# Fitting a nanobody to a polymerase beta nucleotidyltransferase domain

This site posed a mixed chemical problem: hydrophobic side chains lay among charged ones, across helices and strands, and a binder had to cover the former without stranding the latter. The target was a polymerase beta nucleotidyltransferase domain-containing protein from the Patescibacteria group. All structures and binding outcomes here were computed, and none was measured in the lab.

Target: MPRQTHEASLRKALARYRPSRAYLFGSRTRGDADAESDIDLLLIKETSQPFLERLKEFALLLPKDLPRVDAFIYTPEEFETMQERENPLVMRALREGTLLYEASH

Starting nanobody: QVQLVESGGALVQPGGSLRLSCAASGFTSRIDNMRWYRQAPGKEREWVAGMMRPPSSASYEDSVKGRFTISRDDARNTVYLQMNSLKPEDTAVYYCNVNYYEQYWGQGTQVTVSS

Computed backbone of the complex, before any changes:
């Protein structure tokens, strides 16, 4: 089952990256995706890194055999501000996103 | 087994209020994102309100802002929708939607706003 295999690989990478939470959204949550569809992720992570460095660090943890992963990695404060302003990306994740990973507390 | 049970739907006059509840069971951890959707006859199901786990704020569809309030009681795994100043246009079946690694839907509760 290709979709479940992709999620297991994603969860392993997420467990190594250790965001607070990660959400899958976009076509894969709407049921109109196939095995080659992009993987859209929103991650919430406490970090002092600039945005692009977050993306580079996470990308190194991803298996090479996945479809393209579009990751959006925000701090809790950035996420709260974006939600308050009704940022379209955050609103899509809020409306249709599925929790894929949550760090242990 | 994960289960969602909505309740509180009723027939009410315009200007009235209702409180919907959605009790969730079968989860092993706190539910993350709780949502309300509605579907009027002949229309597609539409998102009404959503609330992620704290420290997130509630979000609402424009037509219900200021009239509806979503809230959650994590101790009871229950989400609520307080609906005030109800209009005939709010007539619909209201569905609870919960996200916990998968999306789960309740069977819905009917709200009818009519004189």
């Amino acid at each position: 089952m290709p979709r479940q295999t992709h999620e297991a690989s994603l969860r392993k990478a997420l467990a190594r990256y250790r965001p607070s939470r990660a959400y899958l959204f976009g076509s894969r949550t709407r049921g109109d995706a196939d095995a080659e569809s992009d993987i859209d992720l929103l991650l919430i992570k406490e970090t002092s890194q600039p945005f692009l460095e977050r993306l580079k660090e996470f990308a190194l943890l991803l298996p090479k055999d996945l479809p393209r992963v579009d990751a959006f990695i925000y701090t809790p404060e950035e996420f709260e501000t974006m939600q308050e302003r009704e940022n379209p990306l955050v609103m899509r994740a809020l409306r249709e996103g599925t929790l894929l990973y949550e760090a242990s507390h | 087994q994960v289960q969602l049970v909505e309740s509180g739907g009723a027939l009410v006059q315009p200007g009235g209020s209702l409180r919907l509840s959605c009790a969730a069971s079968g989860f092993t951890s706190r539910i993350d994102n709780m949502r309300w959707y509605r579907q009027a006859p002949g229309k597609e199901r539409e998102w009404v309100a959503g609330m992620m786990r704290p420290p997130s704020s509630a979000s609402y569809e424009d037509s219900v802002k200021g009239r509806f309030t979503i809230s959650r009681d994590d101790a009871r795994n229950t989400v609520y929708l307080q609906m005030n100043s109800l209009k005939p246009e709010d007539t619909a079946v209201y569905y609870c939607n919960v996200n916990y690694y998968e999306q789960y839907w309740g069977q819905g509760t009917q709200v009818t706003v009519s004189s």

Numbering runs sequentially along each chain, not by an antibody scheme. Every mutation was in the binder and was made on the running best.

## 1. G50R

Against the running best, G50R was predicted to give a far poorer binder. G50, in CDR2, had no steady target contact, and with arginine the complex could not be modelled with confidence. Possibly there was no room for a long, charged side chain. The starting design was kept.

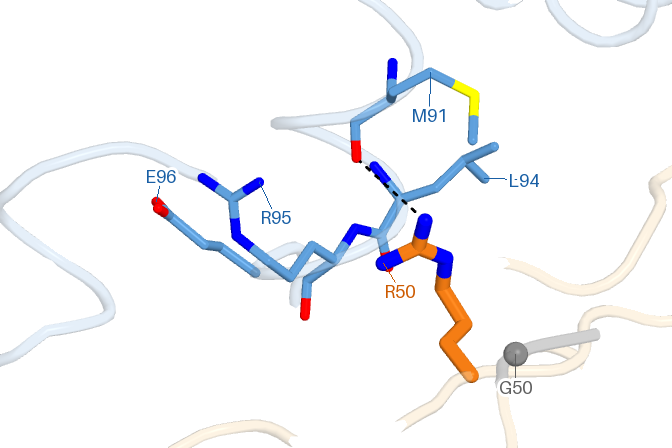
G50R near target M91, L94, R95 and E96, with the old side chain gray, the new one orange and target residues blue. These views use one predicted model apiece and draw its polar contacts as dashes; the description keeps to bonds found in a majority of the models.

## 2. S56A

The S56A variant looked, in the model, neither better nor worse than the running best. This CDR2 serine only grazed target Q83, while alanine packed against target F79. Among other shifts, binder M52 lost F79 and binder S59 lost its hydrogen bond to Q83, so gains and losses may have cancelled. Serine stayed.

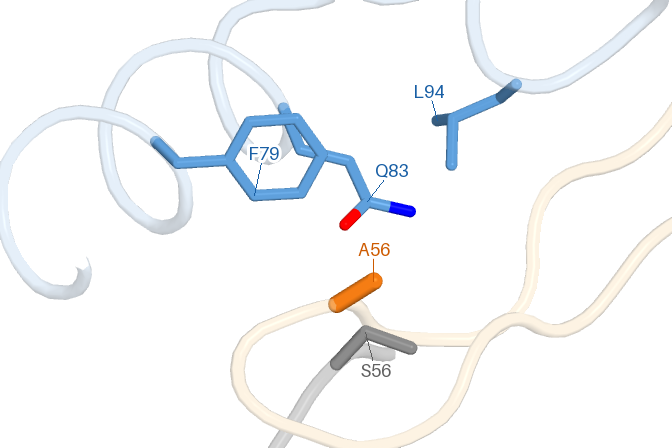
S56A with target F79, Q83 and L94.

## 3. Y101V

Relative to the running best, Y101V was predicted to bind worse. The binder's CDR3 tyrosine had rested on target L99 and L100, whereas valine only brushed target R11, T98 and L99. Binder N99 also lost its hydrogen bond to the target's L99 backbone. Valine seemed too short to replace the ring and was dropped.

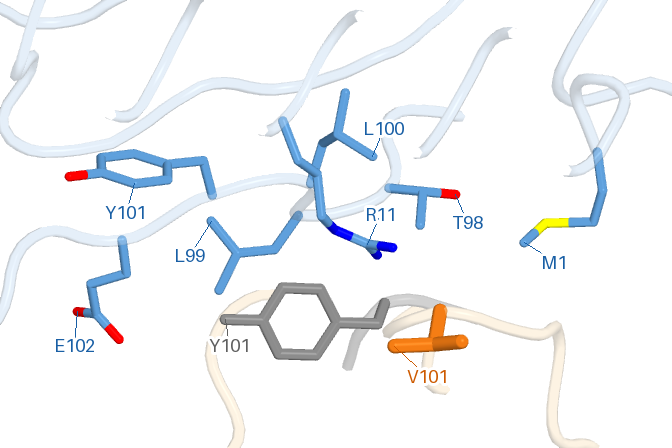
Binder Y101V beside target R11, T98, L99 and L100.

## 4. N99I

Modelling N99I suggested poorer binding. In CDR3, N99 had hydrogen-bonded to target T98 and the backbone of G97 and L99. Isoleucine, with no polar side-chain atoms, kept only packing on T98, and binder Y101 came off both target leucines. New hydrogen bonds from binder N33 and R53 apparently did not compensate, and asparagine stayed.

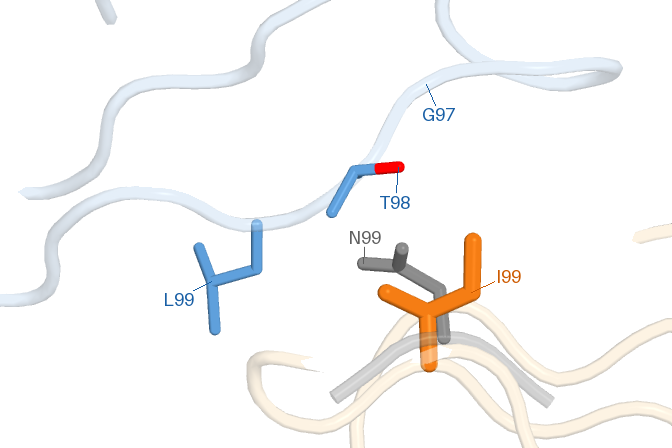
Binder N99I against target G97, T98 and L99.

## 5. Y101I

With Y101I present, the binder's hold was expected to loosen. Like valine, isoleucine gave up the packing on target L99 and L100 for marginal contact with R11, T98 and L99. Hydrophobicity alone seemed insufficient, which suggested that the reach or flat face of tyrosine mattered. Tyrosine was retained.

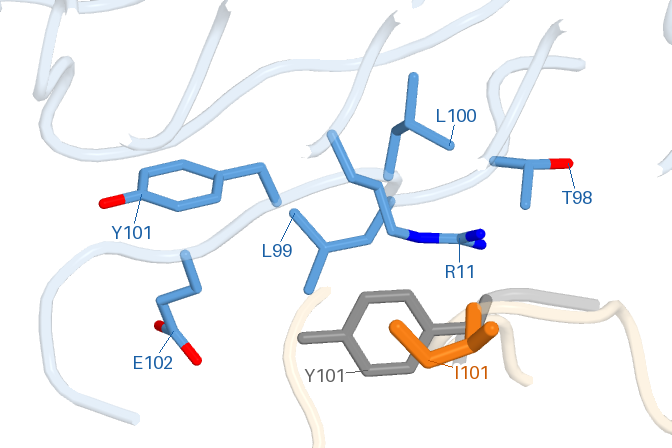
Binder Y101I beside target R11, T98, L99 and L100.

## 6. S56D

Against the running best, S56D was predicted to weaken binding. Serine had hardly reached target Q83, yet aspartate left no reliable pose to inspect. Since alanine was tolerated, the charge may have been at fault, as that target helix carries E80 and E84. The mutation was discarded.

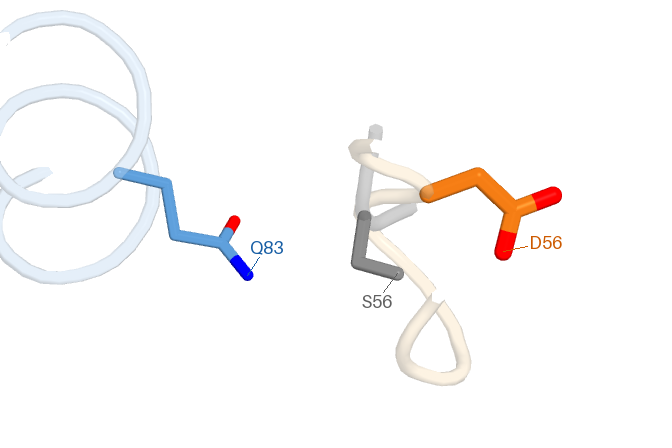
S56D next to target Q83.

## 7. R53W

The R53W variant looked like a worse binder in the prediction. R53, in CDR2, had formed a salt bridge with target E102, despite sitting near the like charge of target R21. Tryptophan removed both interactions and only skimmed target R21 and Y23. The salt bridge was probably worth more than the repulsion cost, and arginine stayed.

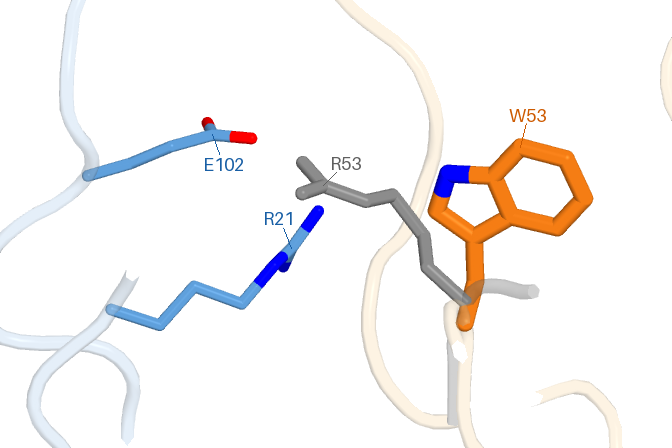
R53W with target R21 and E102.

## 8. S59V

Relative to the running best, S59V was expected to bind worse. This CDR2 serine had hydrogen-bonded to target Q83 and packed on M91. Valine packed on Q83, M91 and L94 but could not make the hydrogen bond. The extra nonpolar contact seemed a poor trade, so the starting design remained the running best.

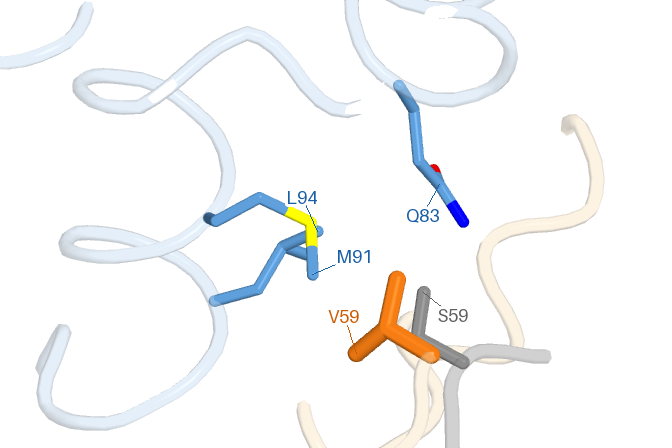
S59V among target Q83, M91 and L94.

## 9. N33M

Modelling N33M suggested better binding. In CDR1, asparagine had hydrogen-bonded to the backbone of target L94, whereas methionine packed on target Y23. CDR3 gained hydrogen bonds too, from binder Y100 to target E102 and from binder Y101 to that residue's backbone. A flexible, nonpolar side chain plausibly suited the aromatic ring, though the CDR3 gains may have contributed. N33M became the running best.

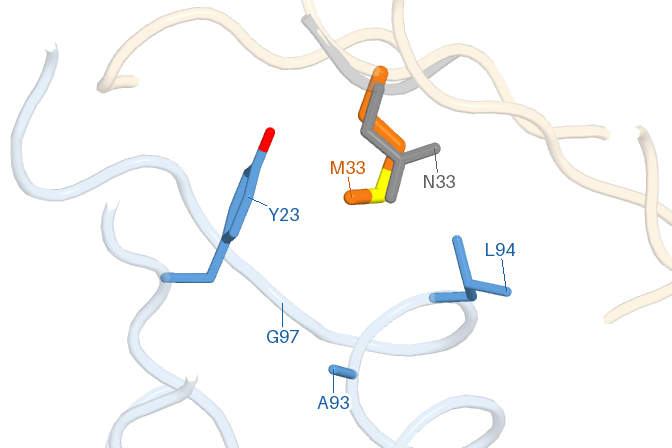
N33M with target Y23, A93, L94 and G97.

## 10. R35Q

With R35Q added, the hold was expected to loosen sharply. This CDR1 arginine had hydrogen-bonded to the backbone of target L94, R95 and G97 and packed on R95 and E96. Glutamine made only faint contact with L94 and R95. Backbone carbonyls are exposed at the end of a helix, and arginine's length, charge and multiple donors probably suited them. R35 was kept.

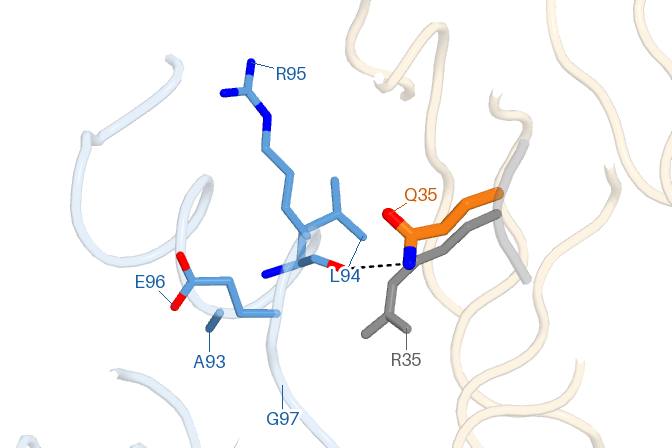
R35Q facing target L94, R95, E96 and G97.

## 11. M52F

Against the running best, M52F was predicted to give a far better binder. The CDR2 methionine had packed on target Y23, F79 and L94. Phenylalanine kept these and added Q83, V90 and A93, apparently filling a largely hydrophobic pocket more completely.

The neighbors adjusted as well: binder M33 reached target T98, and binder R35 and W47 packed on target L94, although R35 let go of target R95. N33M/M52F became the running best.

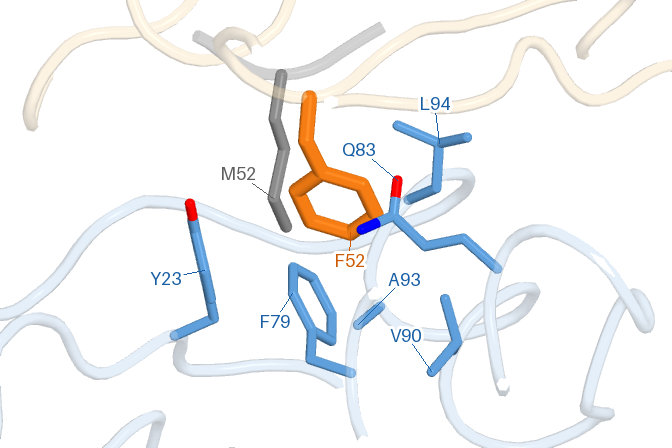
M52F among target Y23, F79, Q83, V90, A93 and L94.

## 12. N99L

The N99L variant looked far worse than the running best in the model. Leucine still packed on target T98 and L99, but asparagine's hydrogen bonds to T98 and the L99 backbone were gone. Together with N99I, this suggested that the target strand needed a polar partner here. Asparagine stayed.

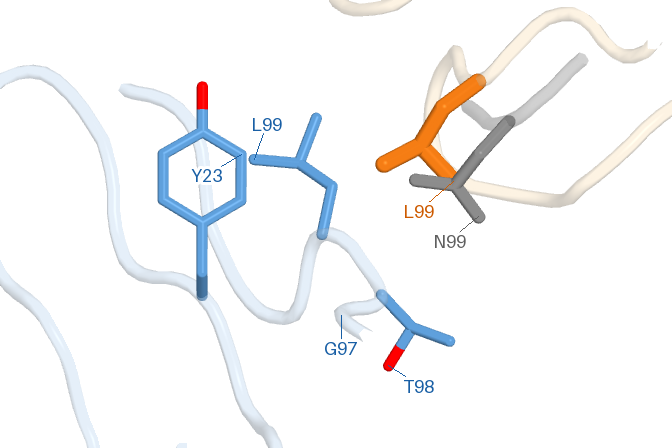
Binder N99L with target Y23, G97, T98 and L99.

## 13. G50R

Relative to the running best, now N33M/M52F, G50R was predicted to bind far worse. Glycine lay just within reach of target L94, and arginine again yielded no trustworthy pose. The changes at 33 and 52 had not made it tolerable, and it was dropped.

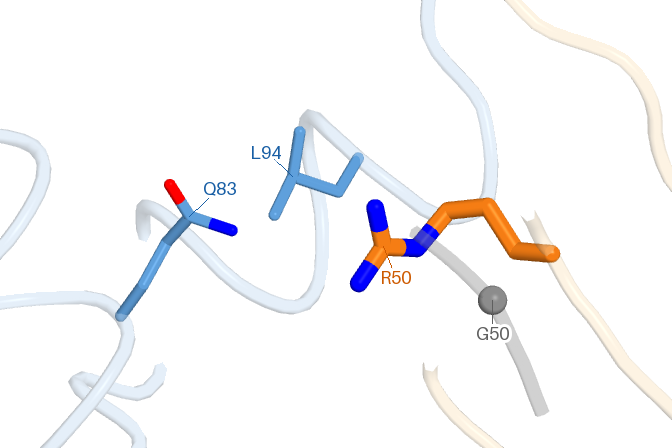
G50R near target Q83 and L94.

## 14. F52I

Modelling F52I suggested poorer binding. Isoleucine kept target Y23, F79 and L94 but lost Q83, V90 and A93, returning to methionine's footprint. The neighboring contacts largely reverted too. A smaller aliphatic side chain seemed to underfill the pocket, so phenylalanine stayed.

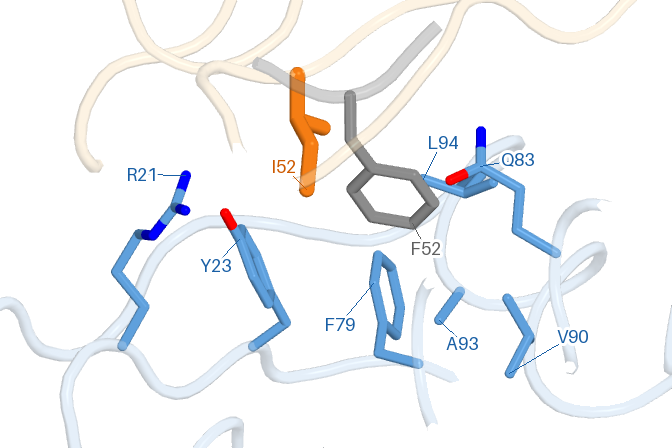
F52I among target Y23, F79, Q83, V90, A93 and L94.

## 15. G50K

With G50K present, the hold was expected to loosen greatly. Where glycine had grazed target L94, lysine, like arginine, gave no dependable pose. Crowding or repulsion from target R95 could explain both, but these variants could not separate size from charge. Glycine was kept.

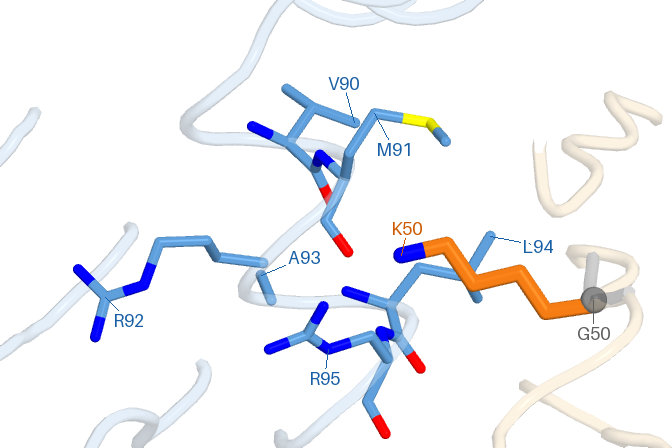
G50K laid onto the earlier design's pose, near target M91, L94 and R95.

## 16. F52H

Against the running best, F52H was predicted to give a far poorer binder. Of phenylalanine's partners, histidine kept only target F79 and L94, losing even Y23. Being aromatic was apparently not enough, as the smaller, more polar ring matched this pocket poorly. F52 was retained.

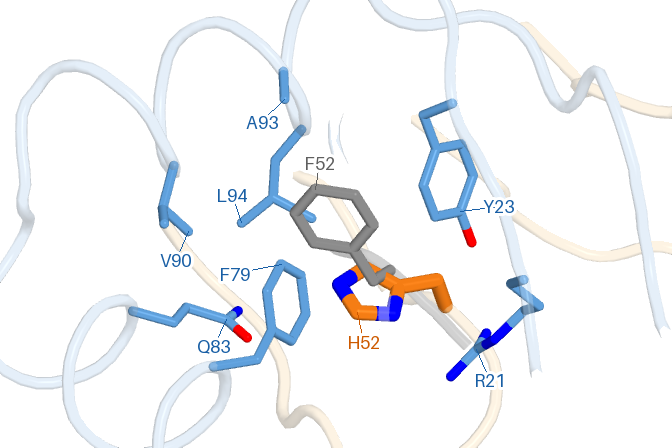
F52H among target Y23, F79, Q83, V90, A93 and L94.

## What this target wants

The best design overall was N33M/M52F, with a confidently modelled interface and far better predicted binding than the start.

Final nanobody: QVQLVESGGALVQPGGSLRLSCAASGFTSRIDMMRWYRQAPGKEREWVAGMFRPPSSASYEDSVKGRFTISRDDARNTVYLQMNSLKPEDTAVYYCNVNYYEQYWGQGTQVTVSS

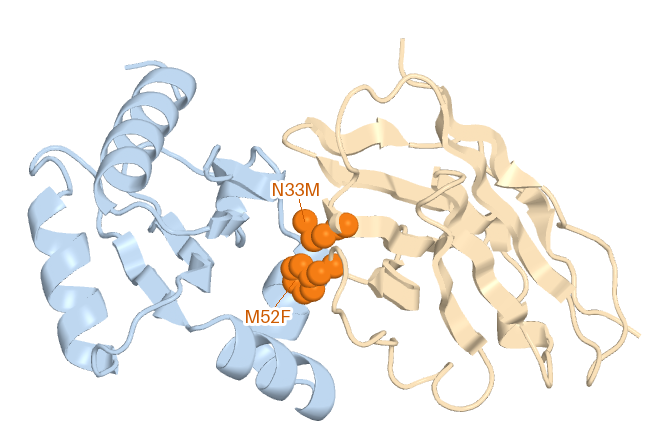
The final complex, with the target pale blue, the binder pale orange and the side chains that differ from the start as orange spheres.

The predictions favored a nonpolar center around target Y23, F79 and L94. Binder position 52 did best with a large hydrophobic ring, and 33 preferred methionine to asparagine. Tyrosine at binder 101 covered target L99 and L100 better than branched aliphatic residues did.

Around that center, they favored specific polar partners: binder R35 for the target backbone at L94 and G97, binder N99 for target T98 and the L99 backbone, and binder R53 for target E102. Serine beat valine at 59, although its hydrogen bond was absent from the final model. Binder D32, Y37, W47 and K65 also made contacts but were never varied.

The changes to avoid, by these predictions, were long cationic side chains at binder 50, aspartate at 56, smaller or more polar residues at 52, glutamine at 35, and hydrophobic replacements at 53, 59 and 99.